The target is a halobacterial output domain-containing protein from Halostagnicola.

Target sequence: MVSPDDSAGSPSSHVVTVDGRQPSEAIISAIATLSGTDAASLPPLYDVIDPEALDSLYEHVRERNGGDSSAYQIVFPYEGYEVCVEFDGRIRLETS

Starting minibinder: MSRAERRRRELQLALEAARRETGIPAYVRHPRPFESDEDYEKILAVFGIRAEQVEELARRAEAQ

Predicted structure:
Amino acid sequence: MVSPDDSAGSPSSHVVTVDGRQPSEAIISAIATLSGTDAASLPPLYDVIDPEALDSLYEHVRERNGGDSSAYQIVFPYEGYEVCVEFDGRIRLETS
Amino acid sequence: MSRAERRRRELQLALEAARRETGIPAYVRHPRPFESDEDYEKILAVFGIRAEQVEELARRAEAQ
């Protein structure tokens, strides 16, 4: 049950597990679900970042670290969310 | 400074400049200076920065 949030400054936050997908795919799927829209109706990620490059970076970091978290994150705005790619298998989506 | 160290500094400067110079709203949170050169090159590619742009962006960032 969702209740009105009385806490000032508590942003809405969602964590998405990439789970063997490409992170670009996970981002689009998650935002389509959260927004109640068809993924095909979303603007292309290319408007903000290069999704093939993001997927390549993700694979590179994950292989190097053996699945452990990276010390850095890639952050970008997409469709009203601040997308934070954490490279430990998670992507954080915050309402911006 | 070795050639490798100069290249890494160049990549770091280009990354710092990318947000200001290209208008792309993406950024890196919690960067570390000793990530591999391959990390920085791949991050710049995420921002749409091609290899031929790196030297010029780094030069601009250093002048500021």
């Amino acid at each position: 049950m969702v209740s009105p949030d009385d806490s000032a400054g508590s942003p809405s936050s969602h964590v998405v597990t990439v789970d063997g997908r490409q992170p670009s795919e996970a981002i689009i799927s998650a935002i389509a679900t959260l927004s109640g829209t068809d993924a095909a109706s979303l603007p292309p990620l290319y408007d903000v970042i290069d999704p093939e490059a993001l997927d390549s970076l993700y694979e590179h970091v994950r292989e190097r670290n053996g699945g452990d978290s990276s010390a850095y994150q890639i952050v970008f705005p997409y469709e009203g969310y601040e997308v934070c790619v954490e490279f430990d298998g998670r992507i954080r989506l915050e309402t911006s | 400074m070795s050639r490798a160290e100069r290249r890494r500094r160049e990549l770091q400067l280009a990354l710092e400049a990318a947000r200001r110079e290209t208008g792309i709203p993406a950024y890196v949170r919690h960067p570390r200076p000793f990530e591999s050169d391959e990390d920085y090159e791949k991050i710049l590619a995420v921002f749409g920065i091609r290899a031929e742009q790196v030297e010029e962006l780094a030069r601009r960032a250093e002048a500021q």

Every structure and every effect on binding described here comes from computer prediction rather than measurement.

## Design 1: V46E

In the starting design, our first reference, the binder's V46 sits in its second helix. It packs against the target's I49, A53, L54 and L57 and forms a backbone hydrogen bond with D50. How does V46E compare with the reference in predicted affinity?

It falls far short, and no reliable binding arrangement emerges. Burying a charged glutamate among hydrophobic side chains means stripping away its water with little in return, which probably explains the loss.

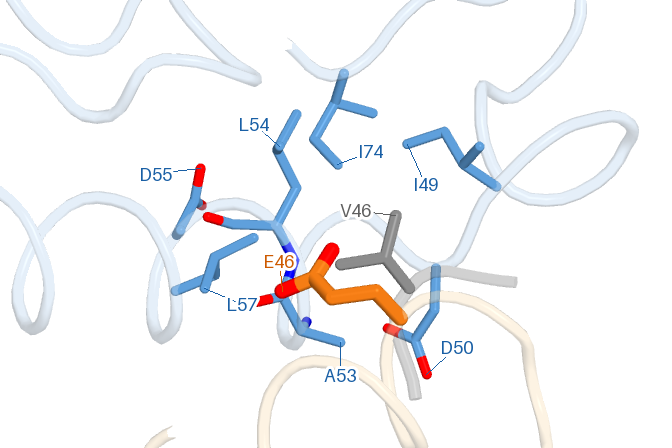
V46E laid onto the earlier design's pose near target I49, A53, L54 and L57, with the old side chain gray, the new one orange and target residues blue. In every panel, a dashed line is a polar contact in that particular model; only those that persist from model to model count as bonds in the text.

## Design 2: A26V+H30M+P31S

The binder's loop residue A26 rests on target F76. H30, in the binder's strand, grazes target A71, Y72 and Q73, and P31, just beyond it, grazes Y72. Does predicted binding get worse or better with A26V+H30M+P31S?

Much better, and this becomes the reference. V26 and M30 touch the target only lightly, but S31 hydrogen-bonds to the backbone of target A71. Binder I24 and F47 also gain packing on target P77 and I49, while some packing along the strand is lost. Serine offers a backbone NH and a hydroxyl that proline lacks, a plausible advantage, though no mutation can be credited individually.

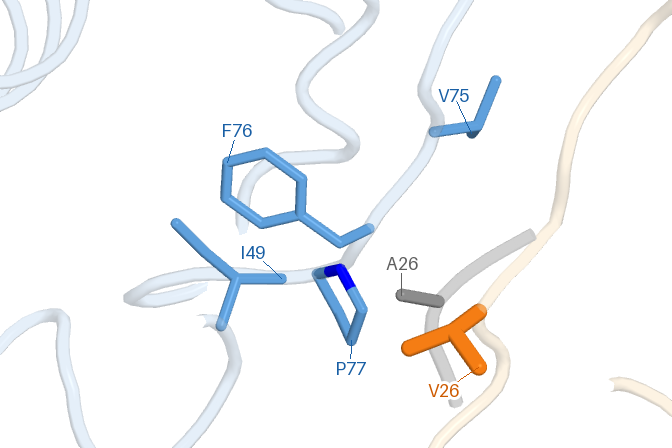
A26V beside target I49, V75, F76 and P77.

## Design 3: M30R+S36E+A45N

All three binder residues make only glancing contact: M30 with target A71 and Y72, S36 with H60 and R64, and A45 with D50 and A53. Is binding predicted to be enhanced by M30R+S36E+A45N?

No, it is greatly diminished in the prediction. R30 packs on target Y72 and E36 on R64, while N45 stays peripheral. However, binder E35 loses its salt bridge to R64, and K42 its hydrogen bond to target S56. The new side chains may disturb their neighbors, and asparagine also suits a helix less well than alanine.

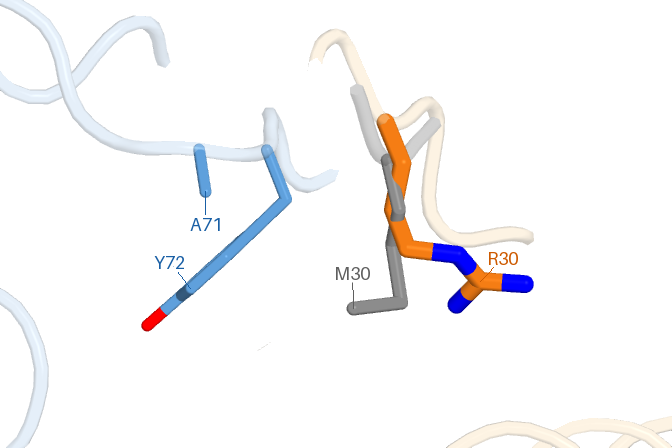
M30R beside target A71 and Y72.

## Design 4: Y27F

The binder's strand residue Y27 forms a backbone hydrogen bond with target V75. Where does Y27F stand against the reference in computed affinity?

It matches the reference closely and is not kept. F27 makes the same backbone bond, so the tyrosine hydroxyl appears dispensable.

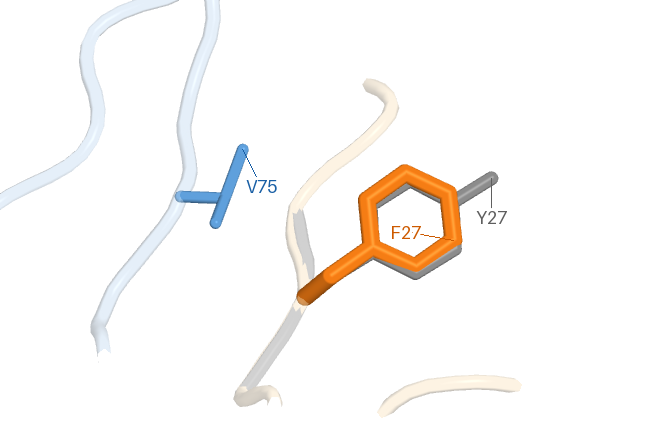
Y27F beside target V75.

## Design 5: A17Q

A17 lies in the binder's first helix and has no lasting contact with the target. Is A17Q expected to make binding worse or better?

Better, most likely, and the mutation is carried into the reference. Q17 makes no lasting contact either, so the interface does not explain the gain. An effect on the binder's own fold is possible.

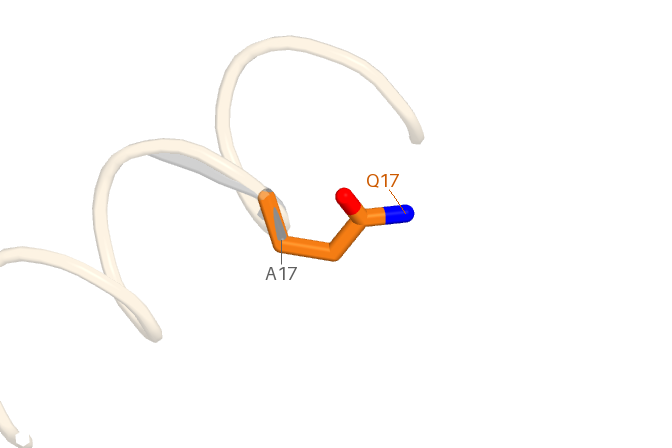
A17Q, with no target residue close enough to be drawn.

## Design 6: V26D+D39N

Binder V26 brushes target V75, F76 and P77. D39, in the second helix, hydrogen-bonds to target H60 and Y72, packs on Y72 and forms a salt bridge with R64. Does V26D+D39N enhance modelled binding?

No, it sharply diminishes it. D26 has no steady contact, and N39 keeps only the hydrogen bond to H60. Binder I24, E35 and E38 lose contacts too. Neutral asparagine cannot form the salt bridge, and aspartate is a poor match for the nonpolar patch near position 26, so either mutation could be responsible.

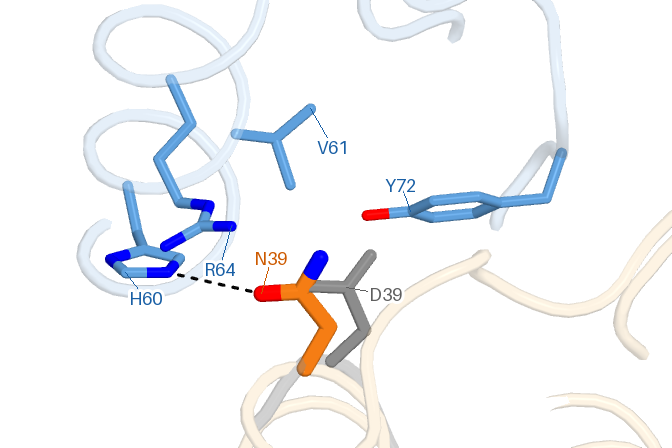
D39N among target H60, V61, R64 and Y72.

## Design 7: Y27A+E38D+I43E

Binder Y27 pairs with the backbone of target V75. In the second helix, E38 lies against target H60, and I43 against L57 and Y72. How does the predicted affinity of Y27A+E38D+I43E compare with that of the reference?

It falls well short, and the binder finds no convincing position on the target. The chief suspect is I43E, which puts a charge against a hydrophobic surface, though losing the ring at 27 or shortening residue 38 may contribute.

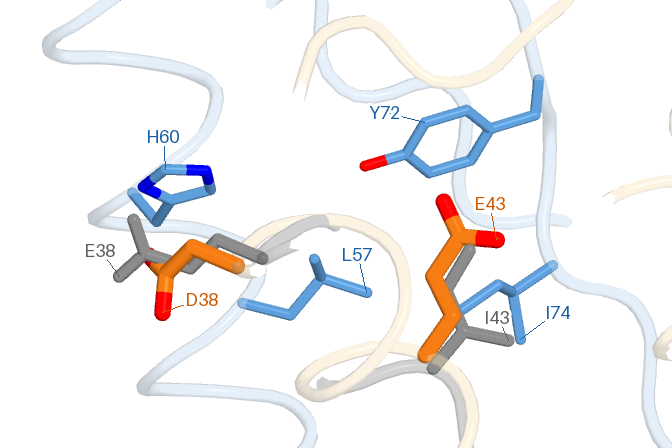
I43E and E38D laid onto the earlier design's pose near target L57, H60, Y72 and I74.

## Design 8: E35P+I43V

The binder's loop residue E35 forms a salt bridge with target R64, while I43 packs on L57 and Y72. Would E35P+I43V be expected to bind worse or better?

Better, most likely, and both mutations join the reference. P35 packs on target R64, A71 and Y72, and V43 keeps the isoleucine's partners. Binder R32 gains a salt bridge to target D68 and a hydrogen bond to S70, while one S31 hydrogen bond shifts from the backbone of A71 to that of S70. Proline may stiffen the loop in a shape that fits the target, but its effect cannot be separated from that of I43V.

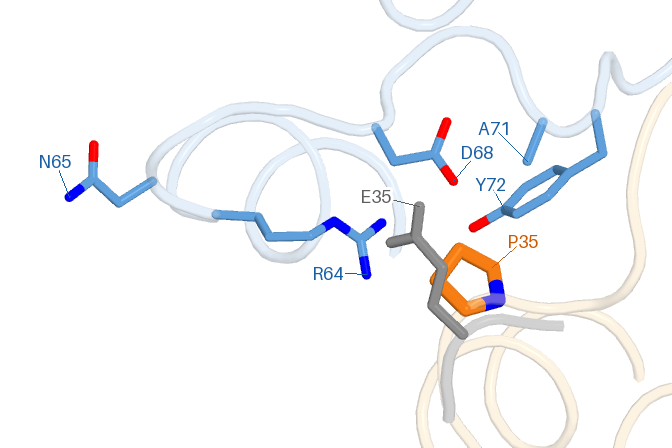
E35P near target R64, N65, D68, A71 and Y72.

## Design 9: V28L+R29L+F34T

Binder V28, in the strand, and F34, in the following loop, both pack on target Y72. R29 pairs with the backbone of target Q73, lies against V75 and forms a salt bridge with E82. Is predicted binding enhanced by V28L+R29L+F34T?

No, it is much diminished. L28 still meets Y72, and L29 retains the Q73 and V75 contacts, but the E82 salt bridge is gone and T34 has no steady contact. The binder's S31–S70 and R32–D68 links to the target also disappear. Losing both a charge pair and an aromatic support for the loop is a plausible cause.

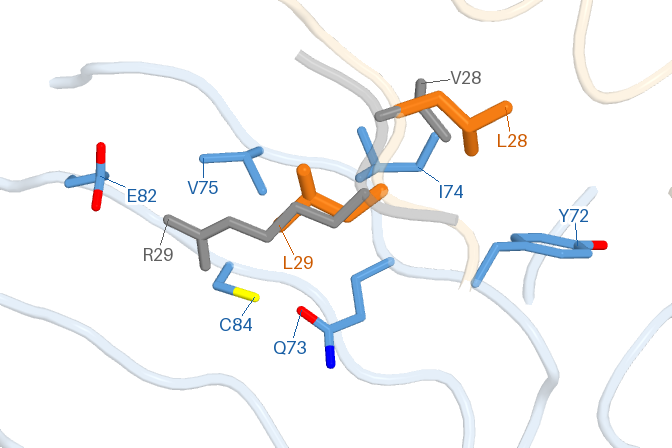
R29L and V28L near target Y72, Q73, I74, V75 and E82.

## Design 10: E38D+D39Y

Binder E38 packs on target H60, and its neighbor D39 ties together H60, R64 and Y72. How does E38D+D39Y measure up to the reference in computed affinity?

It falls short. D38 only grazes H60, and Y39 packs on target H60 and V61 without the aspartate's polar bonds. Binder R29 loses its salt bridge, and S31 and R32 let go of target S70. New contacts elsewhere, including a backbone hydrogen bond from binder P33 to target Y72, apparently do not make up the difference.

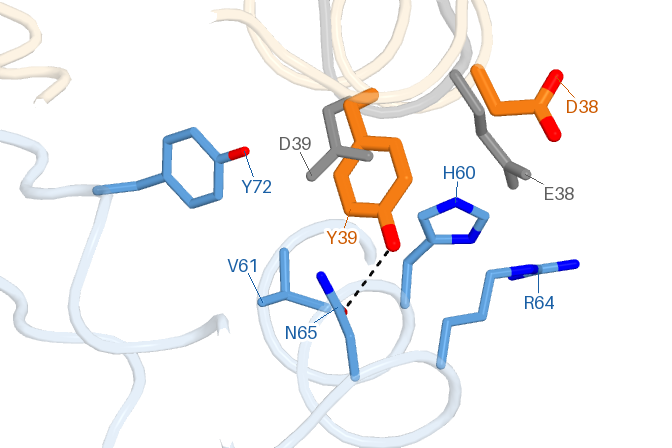
D39Y and E38D near target H60, V61, R64 and Y72.

## Design 11: P25K+M30F+V46F

The binder's loop residue P25 rests on target P77, and M30 brushes A71 and Y72. V46 nestles among target I49, A53, L54, L57 and I74. Does P25K+M30F+V46F make modelled binding worse or better?

Far worse, most likely, and no trustworthy complex is predicted. Phenylalanine is hydrophobic but may be too large for the pocket that holds valine. The other two mutations could share the blame.

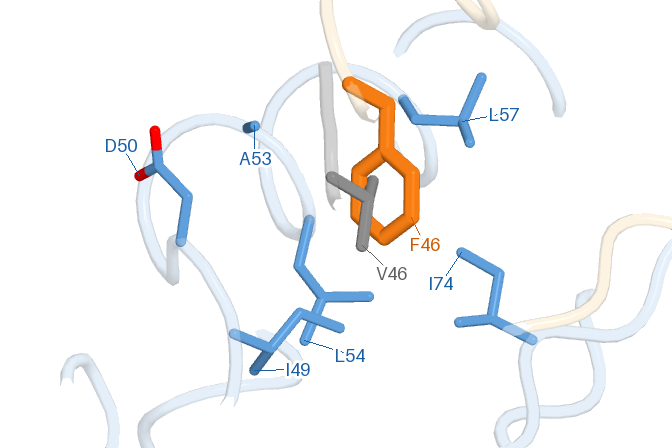
V46F among target I49, D50, A53, L54, L57 and I74.

## Design 12: E38Q

The binder's E38 packs on target H60. Is binding expected to be enhanced by E38Q?

No, the prediction is essentially unaltered, and the reference stands. Q38 lies against H60 too, suggesting that this contact does not need a negative charge.

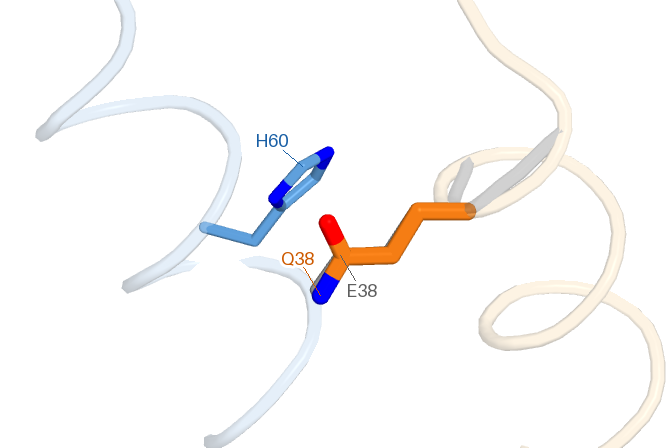
E38Q beside target H60.

## Design 13: F34Y+V46I

Binder F34 lies against target Y72, and V46 fills the pocket lined by I49, A53, L54, L57 and I74. How does F34Y+V46I compare with the reference in predicted affinity?

It falls far short. Y34 barely reaches Y72, and I46 keeps the backbone bond to target D50 but no longer packs on L57 or I74. Binder S31 and R32 lose their links to target S70 and D68. Each mutation adds just one heavy atom, so at least one of these sites seems to demand a close fit.

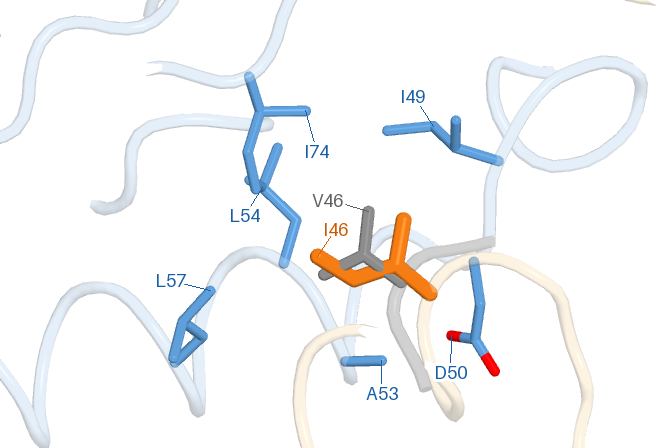
V46I among target I49, D50, A53, L54, L57 and I74.

## Design 14: M30N

The binder's strand residue M30 touches target A71 and Y72 only lightly. Does expected binding get worse or better with M30N?

Worse, most likely, so methionine stays. N30 makes the same light contacts, which leaves the drop unexplained. Asparagine may simply support the strand less well.

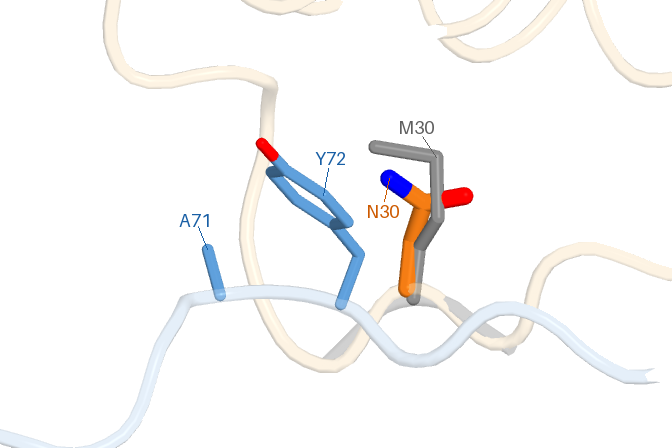
M30N beside target A71 and Y72.

## Design 15: F34W+K42E

Binder F34 packs on target Y72. K42, in the second helix, lies across target L57 and H60 and hydrogen-bonds to S56. Does F34W+K42E enhance predicted binding?

No, it greatly diminishes it. W34 leaves Y72 and only brushes target A71, while E42 keeps its packing and hydrogen-bonds to H60 instead of S56. The binder loop again loses its links to target S70 and D68, as with the other replacements of F34. Tryptophan may displace the loop, though the charge reversal at 42 could also hurt.

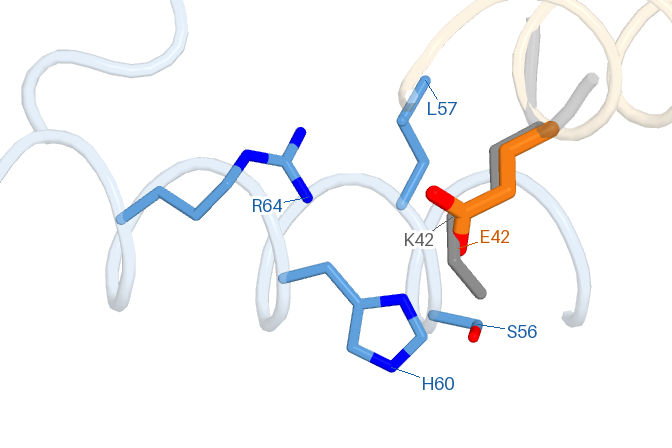
K42E near target S56, L57, H60 and R64.

## Design 16: K42Y

Binder K42 hydrogen-bonds to target S56 and packs on L57 and H60. How does K42Y fare against the reference in computed affinity?

It matches the reference closely and is not adopted. Y42 packs on S56, L57 and H60 without the hydrogen bond, while binder V43 and V46 lose their packing on L57. The ring may make up for these losses, and neither the positive charge nor the hydrogen bond seems essential.

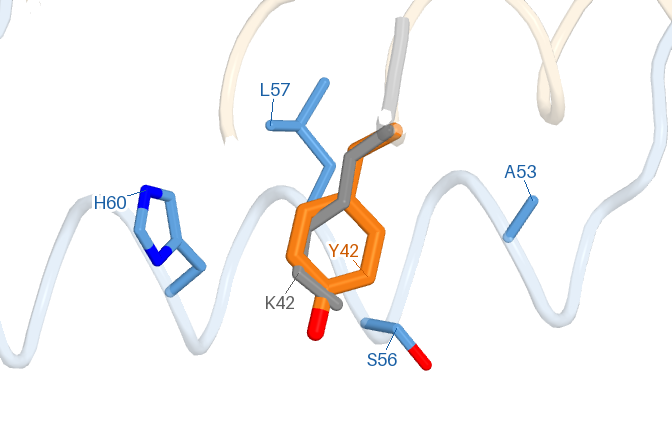
K42Y near target A53, S56, L57 and H60.

## Design 17: V26A+S36E+D39I

Binder V26 grazes target V75, F76 and P77, and S36 grazes H60. D39 makes its polar bonds to H60, R64 and Y72. Is predicted binding worse or better with V26A+S36E+D39I?

Much worse, so the reference is unchanged. A26 packs on F76, and I39 keeps only packing on H60 and Y72. E36 picks up a hydrogen bond to H60 and a salt bridge with R64, but binder R29 and S31 lose their links to target E82 and S70. An acid at 36 seems unable to stand in for D39, although the mutations are not tested separately.

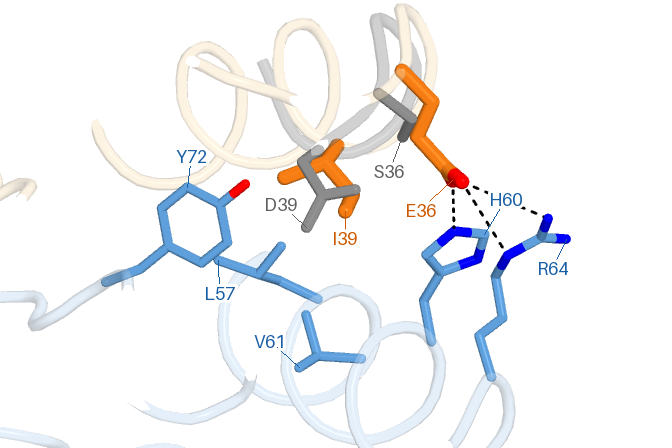
D39I and S36E near target L57, H60, V61, R64 and Y72.

## What the predictions favor

The best design overall is design 8, which carries A17Q+A26V+H30M+P31S+E35P+I43V. It is predicted to bind far better than the starting design, through a confidently modelled interface.

Final sequence: MSRAERRRRELQLALEQARRETGIPVYVRMSRPFPSDEDYEKVLAVFGIRAEQVEELARRAEAQ

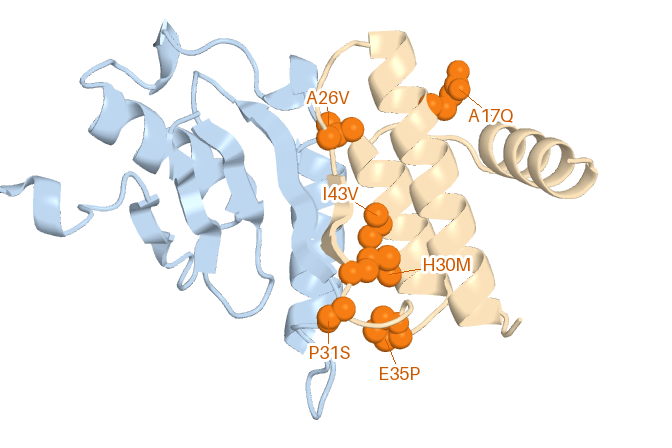
The final complex, with the target pale blue, the binder pale orange and side chains that differ from the start shown as orange spheres.

The predictions favor compact hydrophobic residues on the binder's second helix: valine at 46 in the pocket of target I49, A53, L54, L57 and I74, and valine or isoleucine at 43 against L57 and Y72, with F47 alongside. They also favor aspartate at 39, where it engages target H60, R64 and Y72 together. Position 38 accepts glutamate or glutamine, and 42 lysine or tyrosine.

The binder's strand pairs with target V75 and Q73 through the backbones of residues 27 and 29. Either tyrosine or phenylalanine serves at 27, arginine at 29 reaches target E82, and methionine is preferred to asparagine at 30. Before the strand, I24 and P25 cover target P77. After it, the favored loop has S31 and R32 bonding to target D68, S70 and A71, with F34 and P35 against Y72. Glutamine at 17 is favored without any steady contact.

The clearest thing to avoid is a negative charge at 46. The predictions also argue against larger residues there, a charge at 43, and replacing F34 or D39, though that evidence comes from designs with several mutations at once.